The target is the beta subunit of an aromatic-ring-hydroxylating dioxygenase from Bacillaceae: MEYVKTKRQQIEKFLIKEAALLDQDLLNDWLDLFTDELIYWIPSGSSDINPMKHVSIIYDDRIRLEERVKRLQSGLAYGQEPKSKTCHLITNIEVDTDENEKIVVFSNFLIVELRRSIQTIYSGRNEHHLVHIGDDLKIQYKKIDLLNKNEYIGNLSFIL

The starting design is a 73-residue minibinder: MTPEEKRVRKMNKFIYNLQLYVELQMPPEEVKKEFEKNAKKLEKLKKKEPELYKGYLELLEQIYQAYLKDVSQ

Folding the sequences together gives this model.
Amino acid sequence: MEYVKTKRQQIEKFLIKEAALLDQDLLNDWLDLFTDELIYWIPSGSSDINPMKHVSIIYDDRIRLEERVKRLQSGLAYGQEPKSKTCHLITNIEVDTDENEKIVVFSNFLIVELRRSIQTIYSGRNEHHLVHIGDDLKIQYKKIDLLNKNEYIGNLSFIL
Amino acid sequence: MTPEEKRVRKMNKFIYNLQLYVELQMPPEEVKKEFEKNAKKLEKLKKKEPELYKGYLELLEQIYQAYLKDVSQ
């Protein structure tokens, strides 16, 4: 009982930490939350799709995700100016643990982006696969299932 | 990994490269080349894999409309 509550609290704090790093534009620290091998996936179209059988808005390994972060930090992507301010709200957290102690976390997200005096709302559902590396939690896999994934949301000036 | 899965991985790489060129606002001729590469991959699917064709076409059209919006500003 106490151990289960403490584990859930650890996971909730981890998701809050991720959201805070993204909102503070600390993208290299955010990348350090991931294992060396990772999947960062934003599906397109029907959300029950196997990413090995359908194209995706984003389906990055570590190399591509690192390149994406570098582009956002470089100032060379002209669609980034002025930079977006974001607020990531994470709620409705559901934790599931399998036999290999792989932690699967589902959550709802609501992100408010402020850019050029316009607020834009992004929403949907996250799926995180977390693993322990020592005492640390790391993200092995993050799926971002956008509510409006059938409408390309343009060139994002921030990380979902 | 199946041949189908390898094909999708390659298509996602083509989409990634196209997004890169659009986001960096590369010269229009270079962006056009990336769209043409994707269009060639798309047309190879039309008869053999219609569901993958449909999804890929929809995504490419969305990227193209976002690109046109960006360059008109």

The site includes a target loop and strand running from M52 to Y59, a helix bearing R64, E67, R68 and R71, and loop residues Y152 and N155. The binder meets it with helices 1 and 3. All structures and binding outcomes here are computed predictions, not assay measurements. Each step makes a replacement in the parent, the best binder so far.

Binder Y16, in helix 1, rests against target R64 and R68 and hydrogen-bonds to E67 and R71. Is Y16->N affinity-enhancing, affinity-reducing or affinity-neutral?

Prediction: Affinity-reducing. No reliable bound arrangement emerges. Asparagine is probably too short to cover the arginines as the ring does.

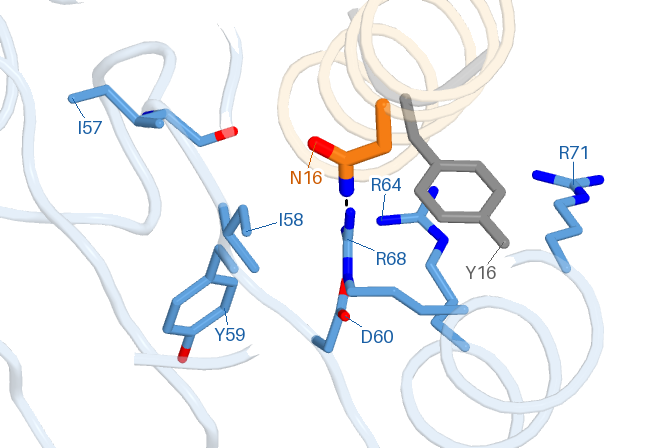
Y16->N, with the old side chain gray, the new one orange, and target residues including R64, R68 and R71 blue. Here and below, any dashes link polar atoms that lie close in one sampled model; some don't hold up in repeat predictions, and the text doesn't count them.

Binder R9, in helix 1, has no consistent target partner. True or false: R9->L would boost affinity?

Prediction: True, affinity goes up. L9 settles against target M52 and Y59, whose nonpolar surfaces likely suit leucine better than a charged side chain. This variant becomes the parent.

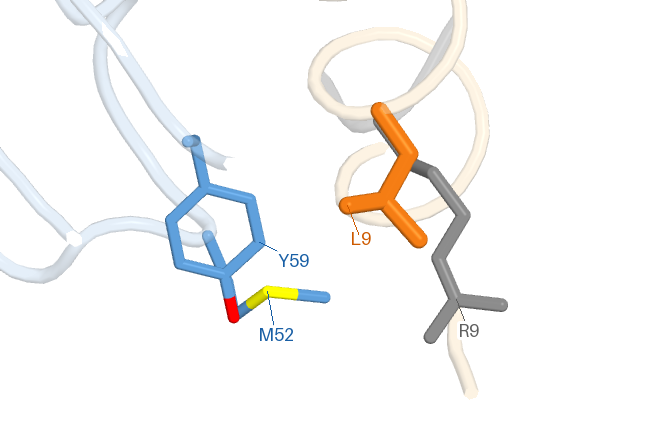
R9->L beside target M52 and Y59.

The binder's terminal Q73 hydrogen-bonds to target R116. If the binder carried Q73->W, would binding get stronger?

Prediction: No, it would weaken instead. Tryptophan lies against target R116 without the hydrogen bond, and distant contacts with target Y78 disappear. A polar group may serve this end better.

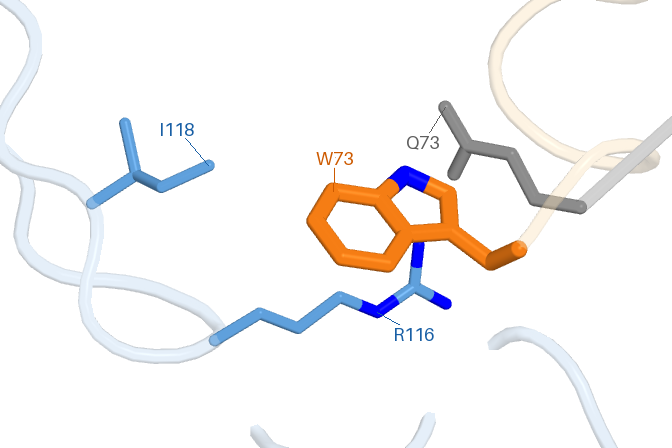
Q73->W beside target R116 and I118.

Binder E23, late in helix 1, forms salt bridges with target R68 and R71, touches Q80, and bonds backbone to backbone with Y78 and G79. Suppose E23->R were present. Would this be a poorer binder?

Prediction: Yes, a far poorer one. R23 turns to target L72, L156 and S157, and binder Y16 loses its bond to target R71. Repulsion from the target's arginines is a plausible cause.

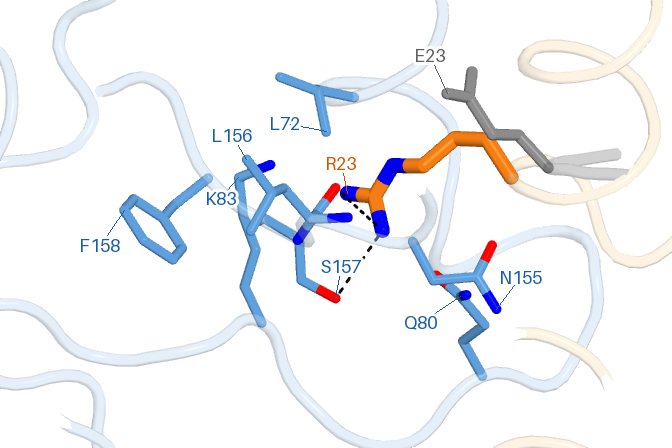
E23->R with target L72, Q80, L156 and S157.

Consider E23->Q, which removes the charge behind those salt bridges but keeps the shape. Does it enhance affinity, reduce it or leave it level?

Prediction: It reduces affinity. Q23 only grazes target R68, L72, N155 and L156, apparently giving up the salt bridges without gaining useful packing.

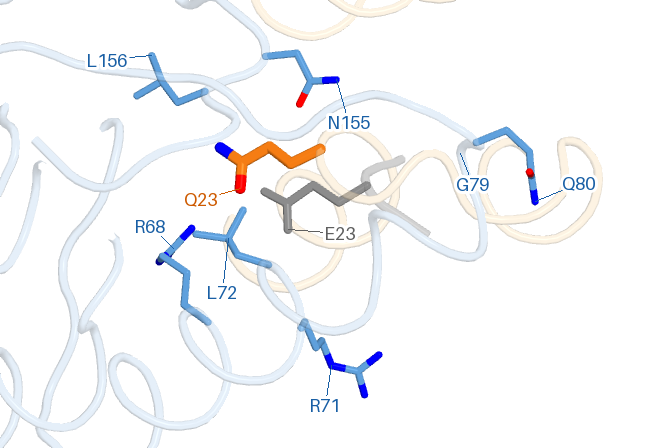
E23->Q with target R68, R71, L72, N155 and L156.

Binder K13, in helix 1, leans on target R64. True or false: K13->E would raise affinity?

Prediction: False; affinity stays about level, and the parent keeps K13. E13 still touches target R64 but forms no salt bridge, which suggests that charge matters little here.

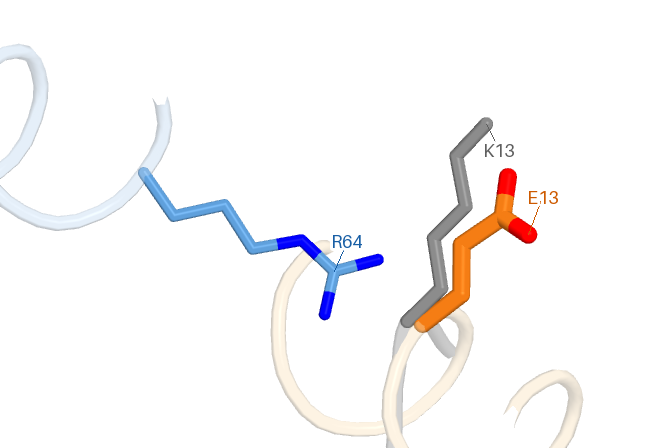
K13->E beside target R64.

Return to binder Y16, lying along target R64 and R68 and bonding to E67, R71 and the R64 backbone. Would Y16->I strengthen binding?

Prediction: No, it would weaken greatly, and the binder cannot be placed with confidence. Since asparagine also falls short, the position seems to need tyrosine's reach or flat ring, beyond simple polarity or hydrophobicity.

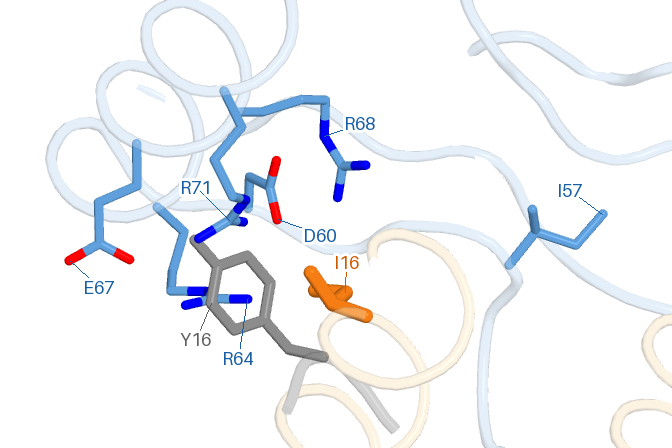
Y16->I with target R64, E67, R68 and R71.

Binder L24 ends helix 1, against target R71 and A77. Suppose L24->G were present. Would the binder be poorer?

Prediction: No, far better, and this becomes the parent. G24 merely brushes target R71, S74 and G75. Binder Q19 gains a hydrogen bond to target R68, while binder L20 and V22 reach target E67 and N155, respectively. Removing bulk may let the helix reseat, outweighing the loss of Y16's bonds to target E67 and R71 and E23's salt bridge to target R71.

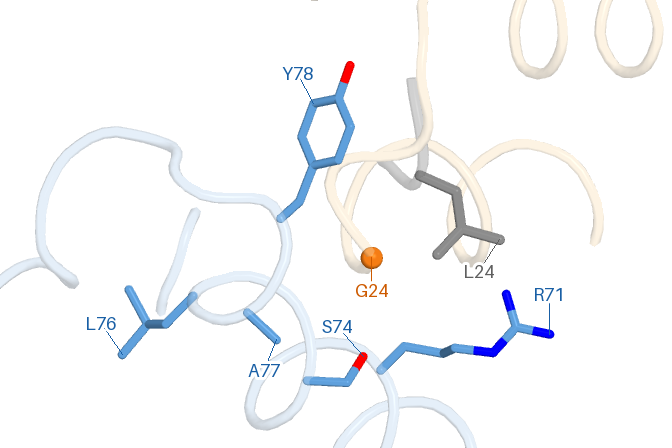
L24->G with target R71, S74 and A77.

Binder N12, in helix 1, hydrogen-bonds to the backbone of target S56. How would you categorise N12->Q: affinity-enhancing, affinity-reducing or affinity-neutral?

Prediction: Affinity-reducing. Q12 keeps the bond and presses against target S56 and Y59, but binder L9 loses contact with that tyrosine. The longer amide may crowd its neighbour out.

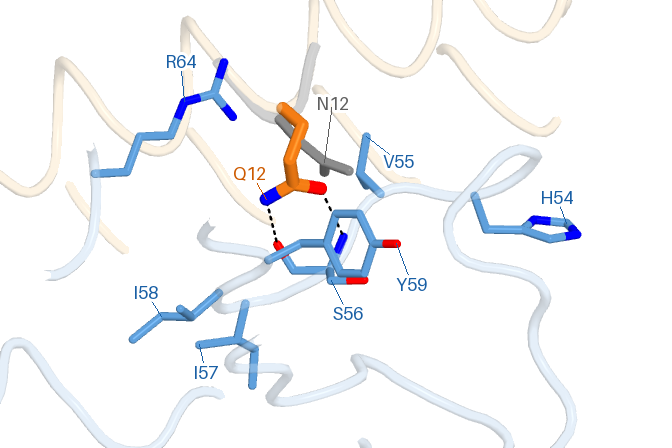
N12->Q with target S56, Y59 and R64.

Binder I63, in helix 3, sits against target Y152 and makes a backbone hydrogen bond to target N155. True or false: I63->M would boost affinity?

Prediction: False; affinity goes down. M63 still meets target Y152, but the N155 bond is gone, as is binder E23's salt bridge to target R68. Branched isoleucine may hold the helices in position better than flexible methionine.

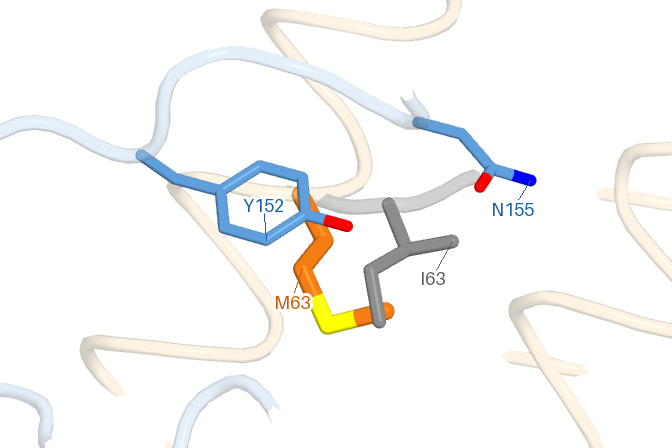
I63->M beside target Y152 and N155.

One helical turn earlier, binder L59 also contacts target Y152. If the binder carried L59->A, would binding tighten?

Prediction: No, it would weaken sharply, leaving no trustworthy model of the complex. Alanine's methyl group probably leaves a gap where leucine supplies hydrophobic packing.

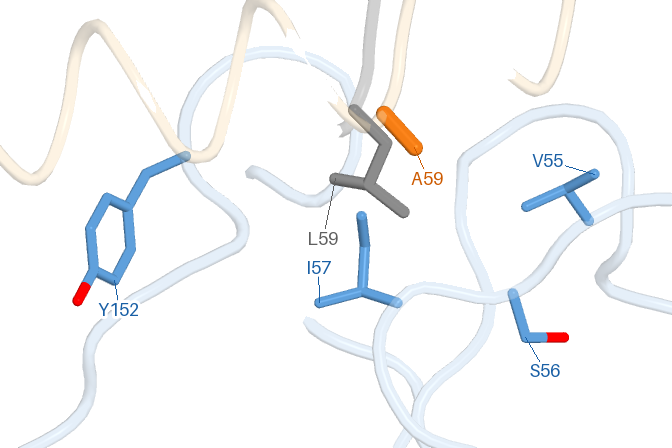
L59->A with target V55, S56, I57 and Y152.

Binder M11, in helix 1, lies against target V55. Would M11->Q make a poorer binder?

Prediction: Yes, a poorer one. Q11 bonds to the backbone of target P51 and M52, while binder E5 leaves target M52 and binder V8 leaves target K53 and H54. An amide seems ill suited to the valine surface, shifting the start of the helix.

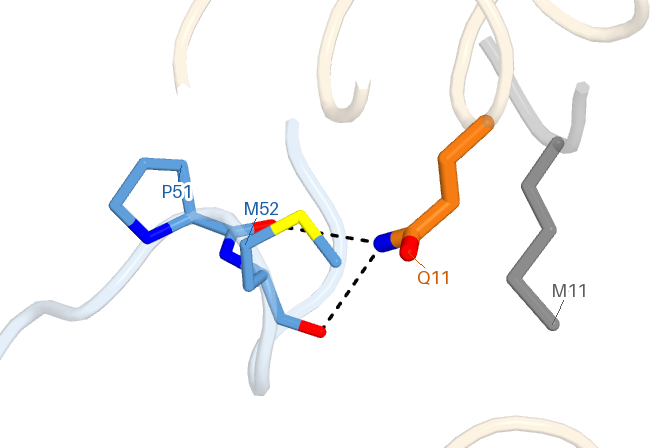
M11->Q near target P51 and M52, with the old binder laid onto the new pose.

In the present parent, binder E23 touches target L72 and forms a salt bridge with target R68. Is E23->I affinity-enhancing, affinity-reducing or affinity-neutral?

Prediction: Affinity-enhancing, and this becomes the parent. I23 nestles among target R68, R71 and L72. Arginine has a hydrocarbon stem, so nonpolar packing may repay the lost salt bridge where glutamine and arginine do not. Those replacements were made alongside L24, however, so the gain could depend on G24.

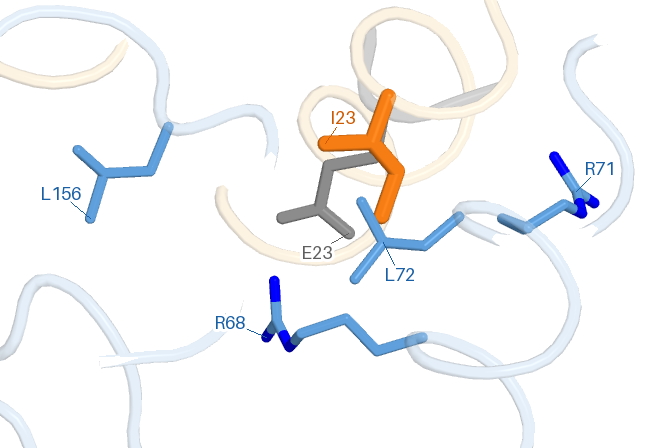
E23->I with target R68, R71, L72 and L156.

Binder Y67, in helix 3, only skims target N155. True or false: Y67->N would improve affinity?

Prediction: False; affinity falls. N67 finds no lasting partner, binder V22 leaves target N155, and binder I23 leaves target R68 and R71. Tyrosine's faint target contact does not explain this; perhaps the ring supports the binder's own fold.

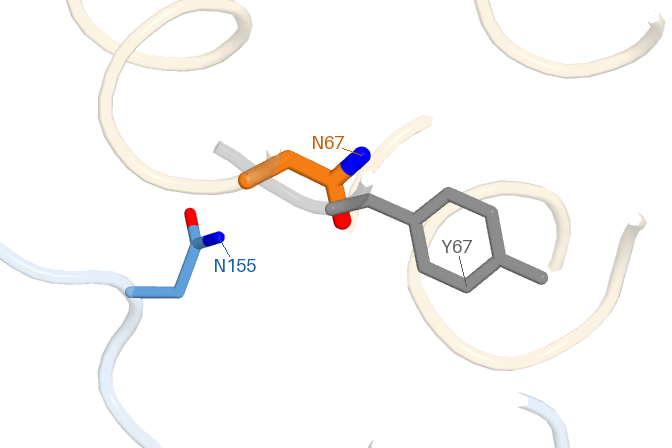
Y67->N beside target N155.

Binder L20, in helix 1, fits against target E67, R68 and R71. With L20->Q, would binding get stronger?

Prediction: No, it would weaken. Q20 stays against target R68 and R71 and bonds to the E67 backbone, but binder I23 loses those arginines. The new bond apparently cannot make up for disturbed nonpolar packing.

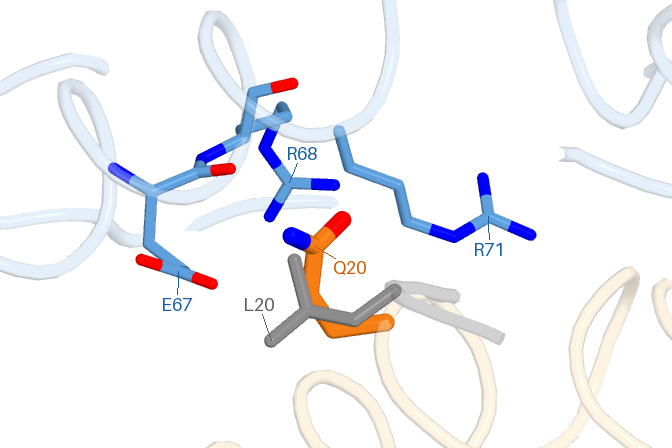
L20->Q with target E67, R68 and R71.

Binder I15, in helix 1, makes glancing contact with target I57. Suppose I15->M were present. Would binding suffer?

Prediction: Yes, severely. M15 only brushes target V55, S56 and I57, while binder L9, Y16 and V22 lose their packing against target Y59, R68 and N155, respectively. Isoleucine's shape may help seat the whole helix, though its direct contacts explain little.

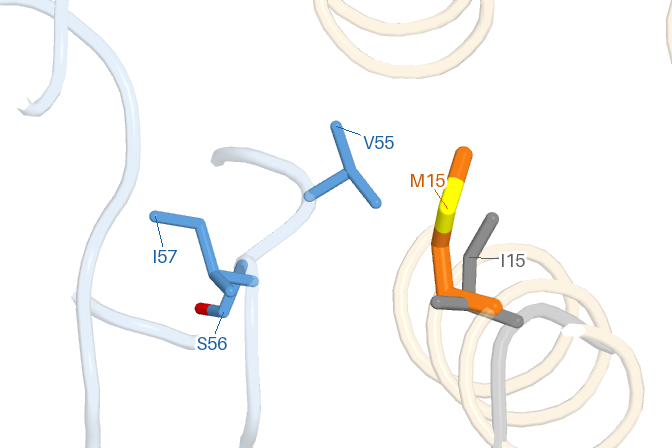
I15->M with target V55, S56 and I57.

The best design carries R9->L/E23->I/L24->G and is predicted to bind far better than the start, with a confidently modelled interface: MTPEEKRVLKMNKFIYNLQLYVIGQMPPEEVKKEFEKNAKKLEKLKKKEPELYKGYLELLEQIYQAYLKDVSQ

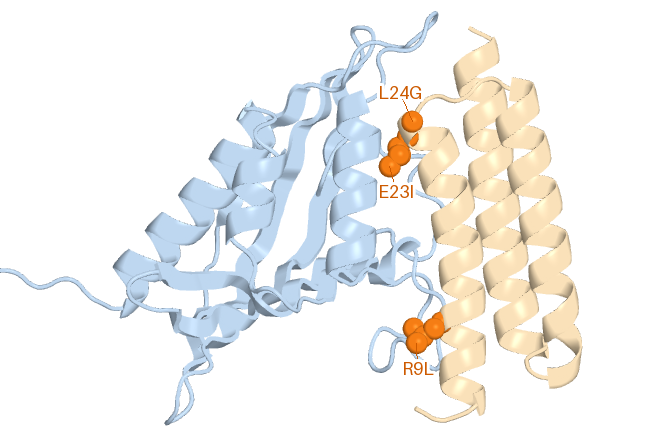
The whole final complex, with the target pale blue, the binder pale orange, and side chains that differ from the start as orange spheres.

What does this target want from a binder? Along helix 1, the predictions favor leucine at 9 against target M52 and Y59, tyrosine at 16 across target R64 and R68, and branched hydrophobic side chains at 20 and 23 against target R68 and R71, followed by glycine at 24. The amides of binder N12 and Q19 bond to the target backbone at S56 and I57. Along helix 3, the predictions favor L59 and I63 against target Y152, with binder D70 and the terminal Q73 supplying polar partners for target R116.

The predictions disfavor positive charge at binder position 23, smaller side chains at 16 or 59, a longer amide at 12, tryptophan at 73, and glutamine at 11, 20 or 23. They also favor keeping isoleucine over methionine at 15 and 63, and retaining Y67: even a residue with little target contact can matter to modelled binding.